# Substitutions in an Antibody Fv Directed at a Bacterial Manganese Transport Regulator

Target, the manganese transport regulator: MTGNKEDYLKIIYELGGESKKVSNKEIAEGLGISPPSVSEMVKKLLKEGYVEYTSYQGVSLTEAGLKEAMKIRKRHLLWEVFLAEKLGYDIEDIHEEAEKLEHITSPKLEEHLDRFLNYPEFCPHGSRIRFKEEEN

Starting Fv, with each chain numbered sequentially: VH: QVKLVQSGAEVKKPGASVKVSCKASGYISDGDVFAWVRQAPGQGLEWIGEIILLLDQENYAQKFQGRATMTADTSTSTVYMELSSLRSEDTAVYYCARSYFIFTPSFVWGQGTTVTVSS VL: DIQMTQSPSSLSASVGDRVTITCQASQDISSDLNWYQQKPGKAPKLLIYYDSTLYSGVPSRFSGSGSGTDYTFTISSLQPEDIATYYCQQSAYGPLTFGGGTKVEIK

Backbone model:
């Protein structure tokens, strides 16, 4: 999964794509890119089975797409905790750094980071990191 | 390098149907969208609808809903548009056009198929 | 359906002239607008998409600009081979409607 595709799945999730259709325009606004670029990537994500699409209504996440979105979201939030609590970053600076780190985080690194932080429930901004399915 | 080749001219009577074919001569992606656009003599372009191969869905302009039917045969890289209950105002050149996906521009066009409807 | 009002319906200009064509949408289309060229007896050809992005192989004398509902297509220096009818098309909402066209002729 490329970092660009991961950003799309994450923004679709943030816009409510688990339960509703998210328009190409909403995605374009959320990522600060052009609607034609969104259409090109949505086609790729559709072919790979990460999203479903309904003509003129938009995109929603499949089970596989949701799994990937939640994985990247978790990595992002774990890095935010690490940067703020262990490295002393100001809360205004952690998001940008976490955005870079999330895309290069291996499953092994994620597991070790999560354990090192003692399985945090919330990120510094107050977002919940884990849901009951992931607590095991 | 992709080229769209359409079927030949048709002459029909009012009330008949016409089926126009559009064949891609190169590689065709199963994710592409094919639009149909017509142009009456001396008039502008009118969007009829599209077939979205990856979604197995079609969208039609309201004016053509119920009269236009679009289908595809991916094994032969051919899309079809059938227009029923023809009237004289359906006399036009019918173009197929290919785009990358929904809401993207038509980057390749067929040569057009002239359909003449006369009594 | 979004109506696209294109003006003028025709124009005549000399080789080397700057040519300007306008297209107005009945509602905000957020720059999701394309321009096509159609030479007599030929199929349309994509020139510009997303308001201002030149399609591959299109000469730089063609340009587009605009936002919201108002869009402009420009030929900076008209050439003999630019004799054609030009169409805008919005791609923001289905159906993907066209403007009425602008016929460009040489004086």
């Amino acid at each position: 999964m490329t970092g660009n595709k991961e950003d799309y799945l994450k923004i679709i999730y943030e816009l409510g794509g688990e339960s509703k259709k998210v328009s190409n325009k909403e995605i374009a606004e959320g990522l600060g890119i052009s609607p034609p670029s969104v259409s090109e990537m949505v086609k790729k994500l559709l072919k790979e089975g990460y999203v479903e699409y309904t003509s003129y209504q938009g995109v929603s996440l499949t089970e596989a797409g949701l799994k990937e979105a939640m994985k990247i979201r978790k990595r992002h939030l774990l890095w935010e905790v690490f940067l703020a609590e262990k490295l002393g970053y100001d809360i205004e600076d952690i998001h940008e750094e976490a955005e870079k780190l999330e895309h290069i985080t291996s499953p092994k690194l994620e597991e070790h980071l999560d354990r090192f932080l003692n399985y945090p429930e919330f990120c510094p901004h107050g977002s919940r990191i884990r849901f009951k399915e992931e607590e095991n | 390098q992709v080229k769209l080749v359409q079927s030949g001219a048709e002459v029909k009577k009012p009330g008949a149907s016409v089926k126009v074919s559009c064949k891609a001569s190169g590689y065709i992606s199963d994710g592409d969208v094919f639009a149909w656009v017509r142009q009456a003599p001396g008039q502008g372009l009118e969007w009829i609808g599209e077939i979205i191969l990856l979604l197995d869905q079609e969208n039609y302009a309201q004016k053509f809903q119920g009269r236009a039917t679009m289908t595809a045969d991916t094994s032969t890289s051919t899309v079809y548009m059938e227009l029923s209950s023809l009237r004289s105002e359906d006399t036009a050149v019918y173009y197929c056009a290919r785009s990358y996906f929904i809401f993207t521009p038509s980057f390749v066009w067929g040569q057009g198929t002239t359909v003449t409807v006369s009594s | 359906d979004i109506q696209m009002t294109q003006s003028p319906s025709s124009l005549s200009a000399s080789v080397g002239d700057r040519v300007t064509i306008t297209c107005q949408a009945s509602q905000d289309i957020s720059s999701d607008l394309n321009w096509y060229q159609q030479k007599p007896g030929k199929a349309p050809k994509l020139l510009i998409y997303y308001d201002s992005t030149l399609y591959s192989g299109v000469p730089s004398r063609f340009s587009g600009s605009g936002s919201g509902t108002d869009y402009t297509f420009t030929i900076s220096s008209l050439q003999p081979e630019d004799i054609a009818t030009y169409y805008c098309q919005q791609s923001a909402y289905g159906p993907l409607t066209f403007g009425g066209g602008t016929k460009v002729e040489i004086k």

All structures and binding effects described here were predicted by computation rather than measured.

## 1. Heavy-chain I102N + light-chain A92Y

This pair was predicted to be beneficial and became the parent sequence. The Fv shifted on the target. Heavy-chain Asn102 gave up the isoleucine's packing against target Ser55 and Tyr56, kept contacts with Ser39 and Tyr53, and added a backbone hydrogen bond to Asn24. Light-chain Tyr92 only grazed target Tyr56. The new orientation may have helped, but neither substitution was tested alone.

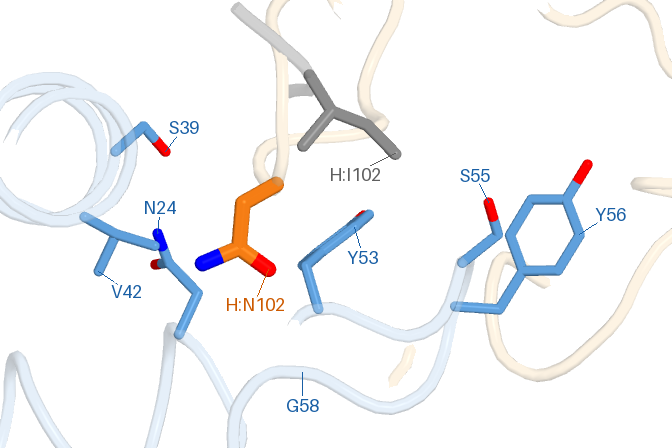
Heavy-chain I102N (old side chain gray, new orange) with target Asn24, Ser39 and Tyr53 (blue). These views use one predicted model apiece and draw its polar contacts as dashes; the text follows the consensus of the predictions, so the two can differ.

## 2. Heavy-chain L55I + F101W + light-chain G94P

By the model, this mutant was less likely to bind than the parent sequence. Heavy-chain Ile55 still lay against target Tyr53, and light-chain Pro94 gained packing against target Tyr56. However, heavy-chain Trp101 lost the phenylalanine's contact with target Leu46, and its neighbor Asn102 lost the bond to target Asn24. The larger ring may have displaced the loop.

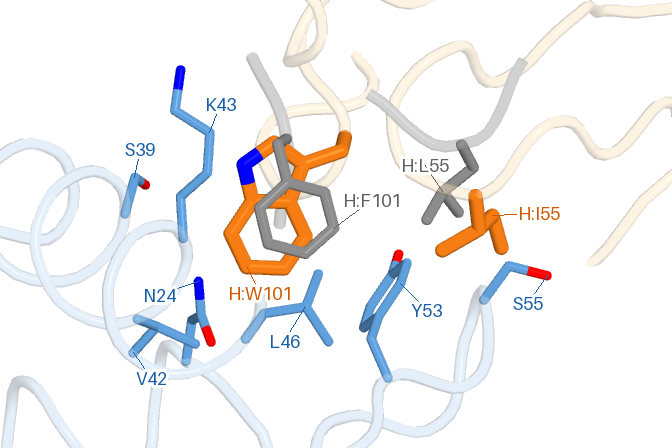
Heavy-chain L55I + F101W with target Val42, Leu46 and Tyr53.

## 3. Heavy-chain F101W + light-chain S30N

The prediction was strongly deleterious, and the parent sequence was retained. Heavy-chain Trp101 reached target Val59 but again left Leu46, while heavy-chain Asn102 rearranged its bonding to target Ser39. Light-chain Asn30 merely brushed target Lys25. These changes did not readily explain so large a penalty.

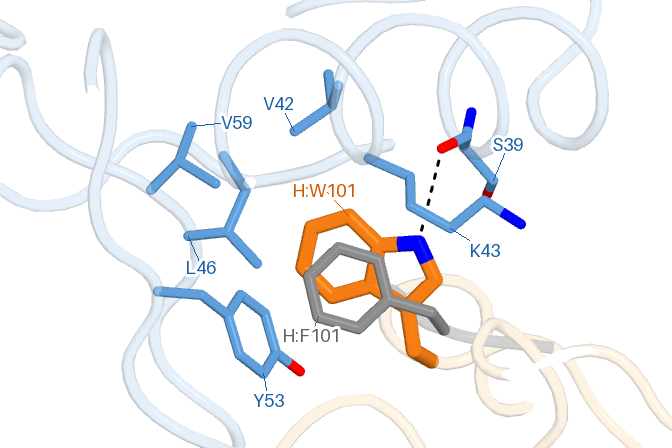
Heavy-chain F101W with target Leu46, Tyr53 and Val59.

## 4. Heavy-chain D32Y + F101W

This combination was predicted to be deleterious and was discarded. Neither residue at heavy-chain position 32 held a steady contact. Trp101 preserved the contact with target Leu46 this time, so its loss could not account for every tryptophan result. Hydrogen bonds again changed at neighboring heavy-chain residues, consistent with extra bulk disturbing the loop.

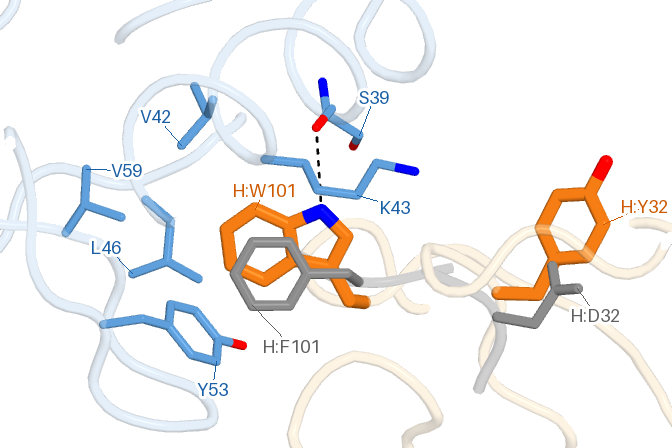
Heavy-chain D32Y + F101W with target Ser39, Lys43 and Leu46.

## 5. Heavy-chain F101I + F103D

The model rated this mutant far less likely to bind, and it was dropped. In the parent sequence, heavy-chain Phe101 lay among target Val42, Lys43, Leu46 and Tyr53, while Phe103 covered target Pro35 and Pro36. A charged aspartate would plausibly suit those nonpolar prolines poorly, but the mutant could not be placed reliably on the target.

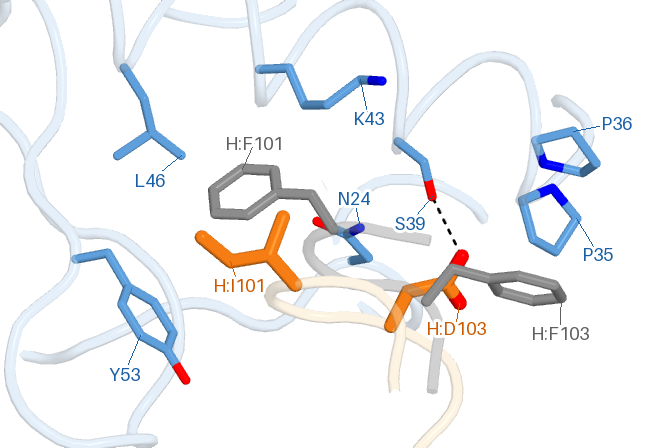
Heavy-chain F101I + F103D with target Pro35, Pro36, Leu46 and Tyr53.

## 6. Heavy-chain Q57E + light-chain S30N + Y55E

These substitutions were predicted to be beneficial together, and all were carried forward. Heavy-chain Glu57, like the glutamine, only skimmed target Ser55. Light-chain Asn30 came just within reach of target Lys25, and light-chain position 55 still had no steady partner. Added negative charge may have complemented the site's lysines, although direct contacts did not explain the gain.

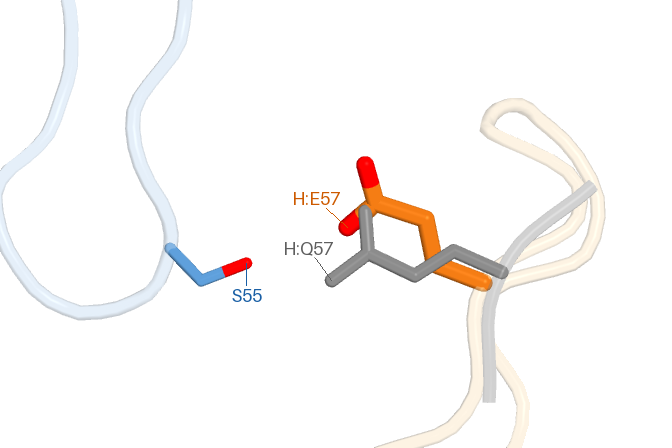
Heavy-chain Q57E with target Ser55.

## 7. Heavy-chain D30P + L54N

A strongly deleterious prediction ruled out this pair. Heavy-chain Asp30 had formed salt bridges with target Lys43 and Lys47, whereas proline offered only a backbone hydrogen bond to Lys43. Polar Asn54 also lost the leucine's packing against target Lys43 and Leu46. Either loss could have mattered, and a new bridge from heavy-chain Asp32 to target Lys43 evidently did not compensate.

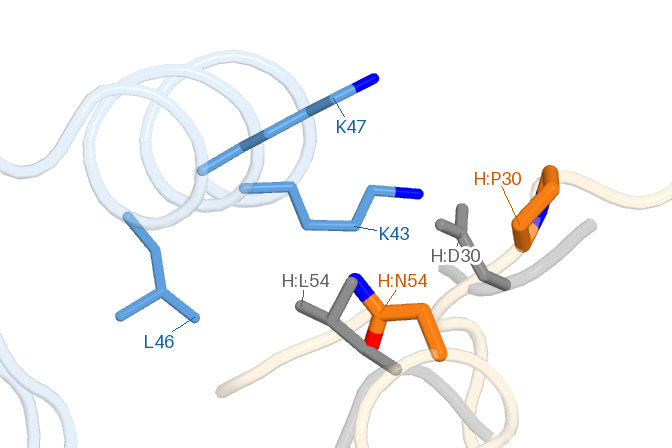
Heavy-chain D30P + L54N with target Lys43, Leu46 and Lys47.

## 8. Heavy-chain T104P + P105V

This mutant was more likely to bind, by the model, and became the parent sequence. Neither position steadily touched the target before or after, so contacts offered no explanation. Because proline restricts the backbone, moving it may have favored the bound shape of the CDR-H3 loop.

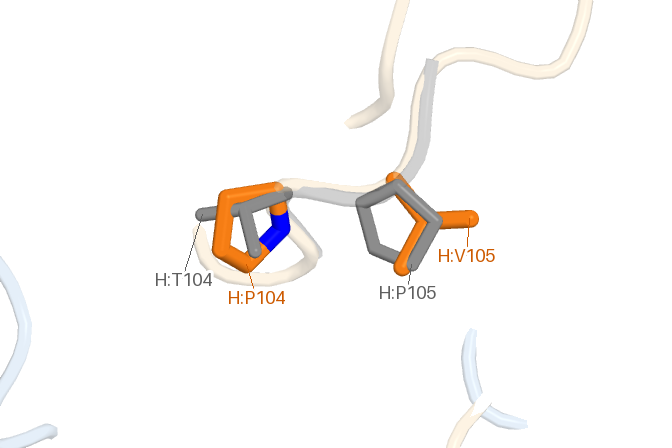
Heavy-chain T104P + P105V, with no target residue near enough to show.

## 9. Heavy-chain D30N + L55I

The pair was predicted to be strongly deleterious and was not kept. Heavy-chain Ile55 maintained packing against target Tyr53, but Asn30 lost both salt bridges to the target lysines. Asparagine resembles aspartate in size but is uncharged, which suggested that charge mattered here, although a cost from L55I could not be excluded.

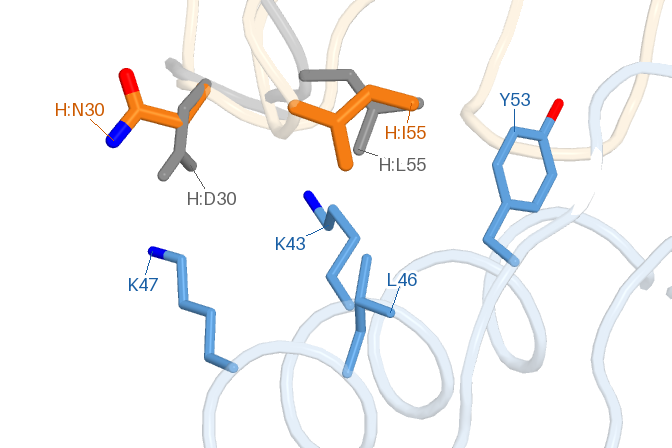
Heavy-chain D30N + L55I with target Lys43, Lys47 and Tyr53.

## 10. Heavy-chain N59Y + Y100H

The predicted effect was roughly neutral, leaving the parent sequence unchanged. Heavy-chain Tyr59 traded a hydrogen bond to target Tyr56 for one to Ser55 and rested against both. His100 met target Pro36 as the tyrosine had. Comparable interactions had apparently replaced the old ones.

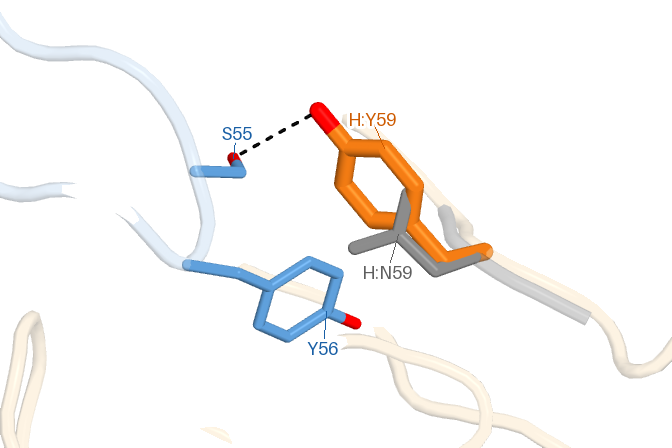
Heavy-chain N59Y with target Ser55 and Tyr56.

## 11. Heavy-chain N59Y + light-chain Y50D

Binding was modelled as far less likely, and the mutant was set aside. Light-chain Asp50 stayed against target Lys25 but lost the tyrosine's hydrogen bond to Asn24 and its packing against Pro35. Heavy-chain Tyr59 engaged target Ser55 instead of Tyr56. Since N59Y had appeared in a neutral mutant, losing the light-chain ring was the likelier cause.

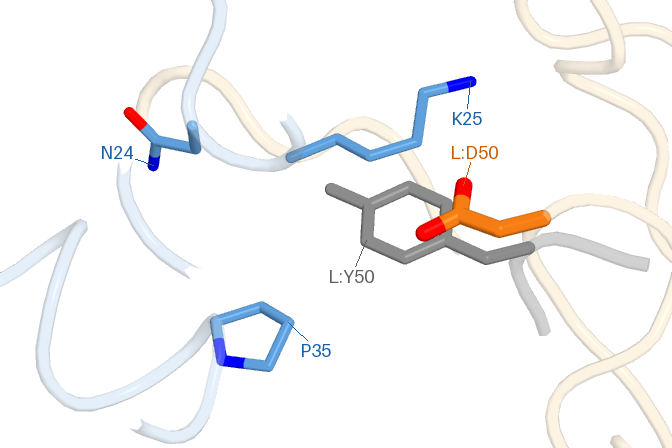
Light-chain Y50D with target Asn24, Lys25 and Pro35.

## 12. Heavy-chain F101M + light-chain Y92L

This mutant was predicted to be deleterious and was rejected. Light-chain position 92 remained marginal to target Tyr56. Heavy-chain Met101 kept the phenylalanine's contacts and added target Val42 and Lys43, but heavy-chain Asn102 lost its bond to target Asn24. Side-chain shape may have mattered more than the breadth of contact.

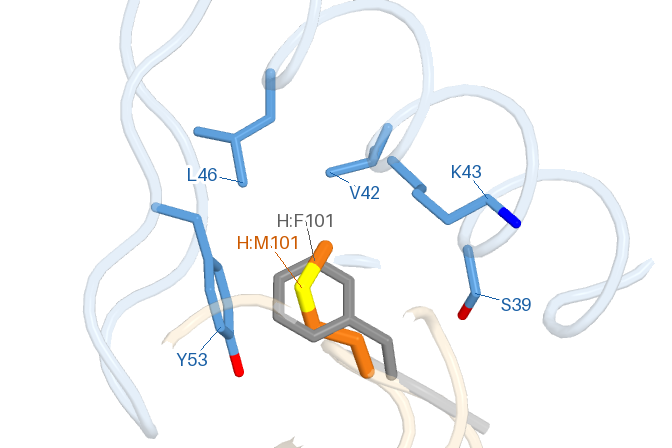
Heavy-chain F101M with target Val42, Lys43, Leu46 and Tyr53.

## 13. Heavy-chain L54V + N102K

The model found this pair strongly deleterious, so neither substitution was kept. No dependable structure of the complex emerged. Valine may have been too short to reproduce heavy-chain Leu54's packing against target Lys43, Leu46 and Lys47. Lysine, meanwhile, introduced a positive charge where heavy-chain Asn102 had met target Asn24 and Tyr53.

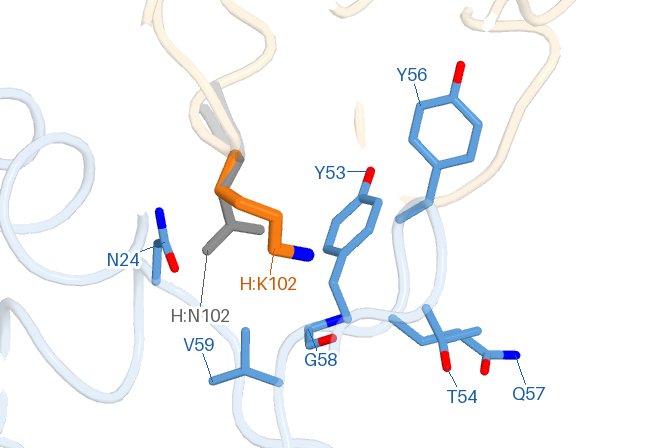
Heavy-chain N102K with target Asn24, Tyr53 and Tyr56.

## 14. Heavy-chain D30P + light-chain S31G

This mutant was far less likely to bind, by the model, and the parent sequence stood. Light-chain position 31 only grazed target Lys25 in either form, while heavy-chain Pro30 lost the bridges to target Lys43 and Lys47. The result again pointed toward the aspartate's charge.

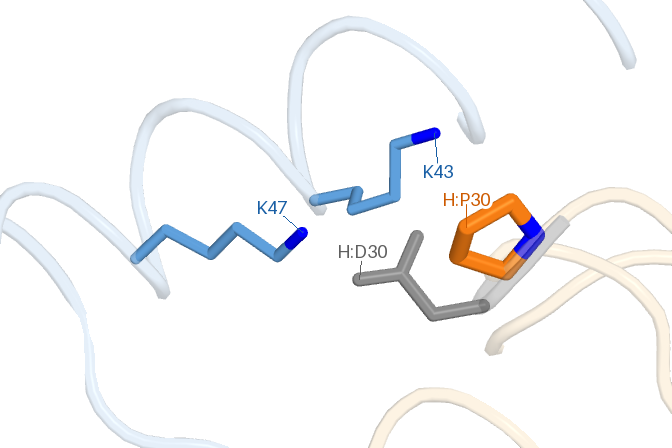
Heavy-chain D30P with target Lys43 and Lys47.

## 15. Heavy-chain N102Y + light-chain Y50F

These substitutions were predicted to be about neutral and were not adopted. Heavy-chain Tyr102 reached much farther than asparagine, contacting target Ile27, Val38, Val42 and Val59 and hydrogen bonding to the backbone from Val22 to Asn24. Light-chain Phe50 retained the ring's packing but lost its hydrogen bond to target Asn24. Gain and loss may have cancelled, or both may have been small.

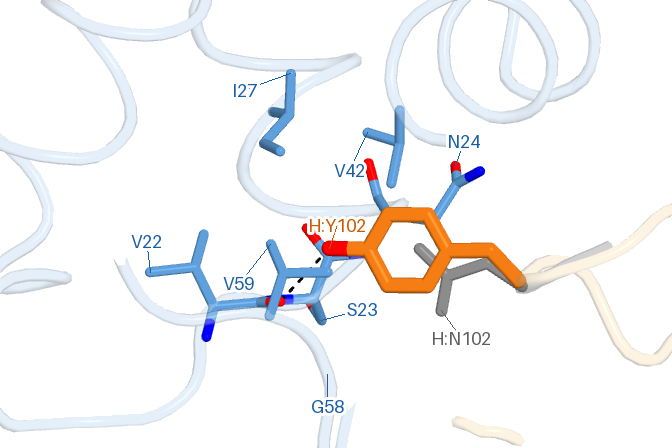
Heavy-chain N102Y with target Val22, Asn24, Ile27 and Val59.

## 16. Heavy-chain L54Y + L55R + F101W

The combination was predicted to be strongly deleterious and was discarded. Heavy-chain Tyr54 lost contact with target Lys47, and Arg55 scarcely reached target Tyr53, where leucine had packed. Trp101 added contacts, but heavy-chain Asp30 lost target Lys47, and light-chain Tyr50 lost target Asn24 and Pro35. The added bulk may have unsettled the wider interface.

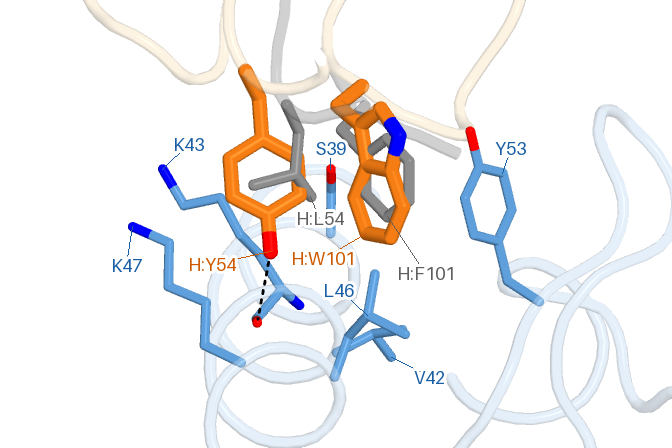
Heavy-chain L54Y + F101W with target Lys43, Leu46, Lys47 and Tyr53.

## The final design and what the predictions favored

The best design was mutant 8, carrying heavy-chain Q57E + I102N + T104P + P105V and light-chain S30N + Y55E + A92Y. By the model, it was far more likely to bind than the starting Fv, with moderate confidence in its interface.

Final sequence: VH: QVKLVQSGAEVKKPGASVKVSCKASGYISDGDVFAWVRQAPGQGLEWIGEIILLLDEENYAQKFQGRATMTADTSTSTVYMELSSLRSEDTAVYYCARSYFNFPVSFVWGQGTTVTVSS VL: DIQMTQSPSSLSASVGDRVTITCQASQDINSDLNWYQQKPGKAPKLLIYYDSTLESGVPSRFSGSGSGTDYTFTISSLQPEDIATYYCQQSYYGPLTFGGGTKVEIK

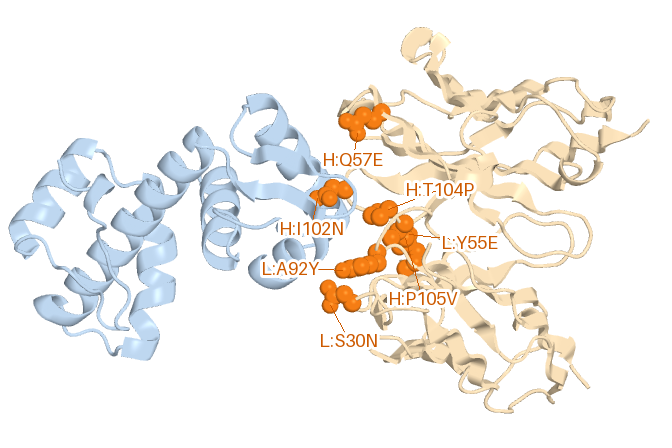
The final complex, with the target pale blue, the Fv pale orange and substituted side chains as orange spheres.

Because substitutions came in groups, preferences at single positions remained inferences. On the heavy chain, the predictions favored a negative charge at position 30 facing target Lys43 and Lys47, and leucines at 54 and 55 against target Leu46 and Tyr53. They also favored phenylalanine at 101 on that same patch and at 103 over target Pro35 and Pro36. Position 102 accommodated uncharged asparagine or tyrosine beside target Asn24. On the light chain, they favored an aromatic ring at position 50 against target Lys25 and Pro35.

The predictions argued against removing heavy-chain Asp30's charge, replacing Phe101 with a bulkier or nonaromatic residue, or putting charge at heavy-chain positions 55, 102 and 103 or light-chain position 50.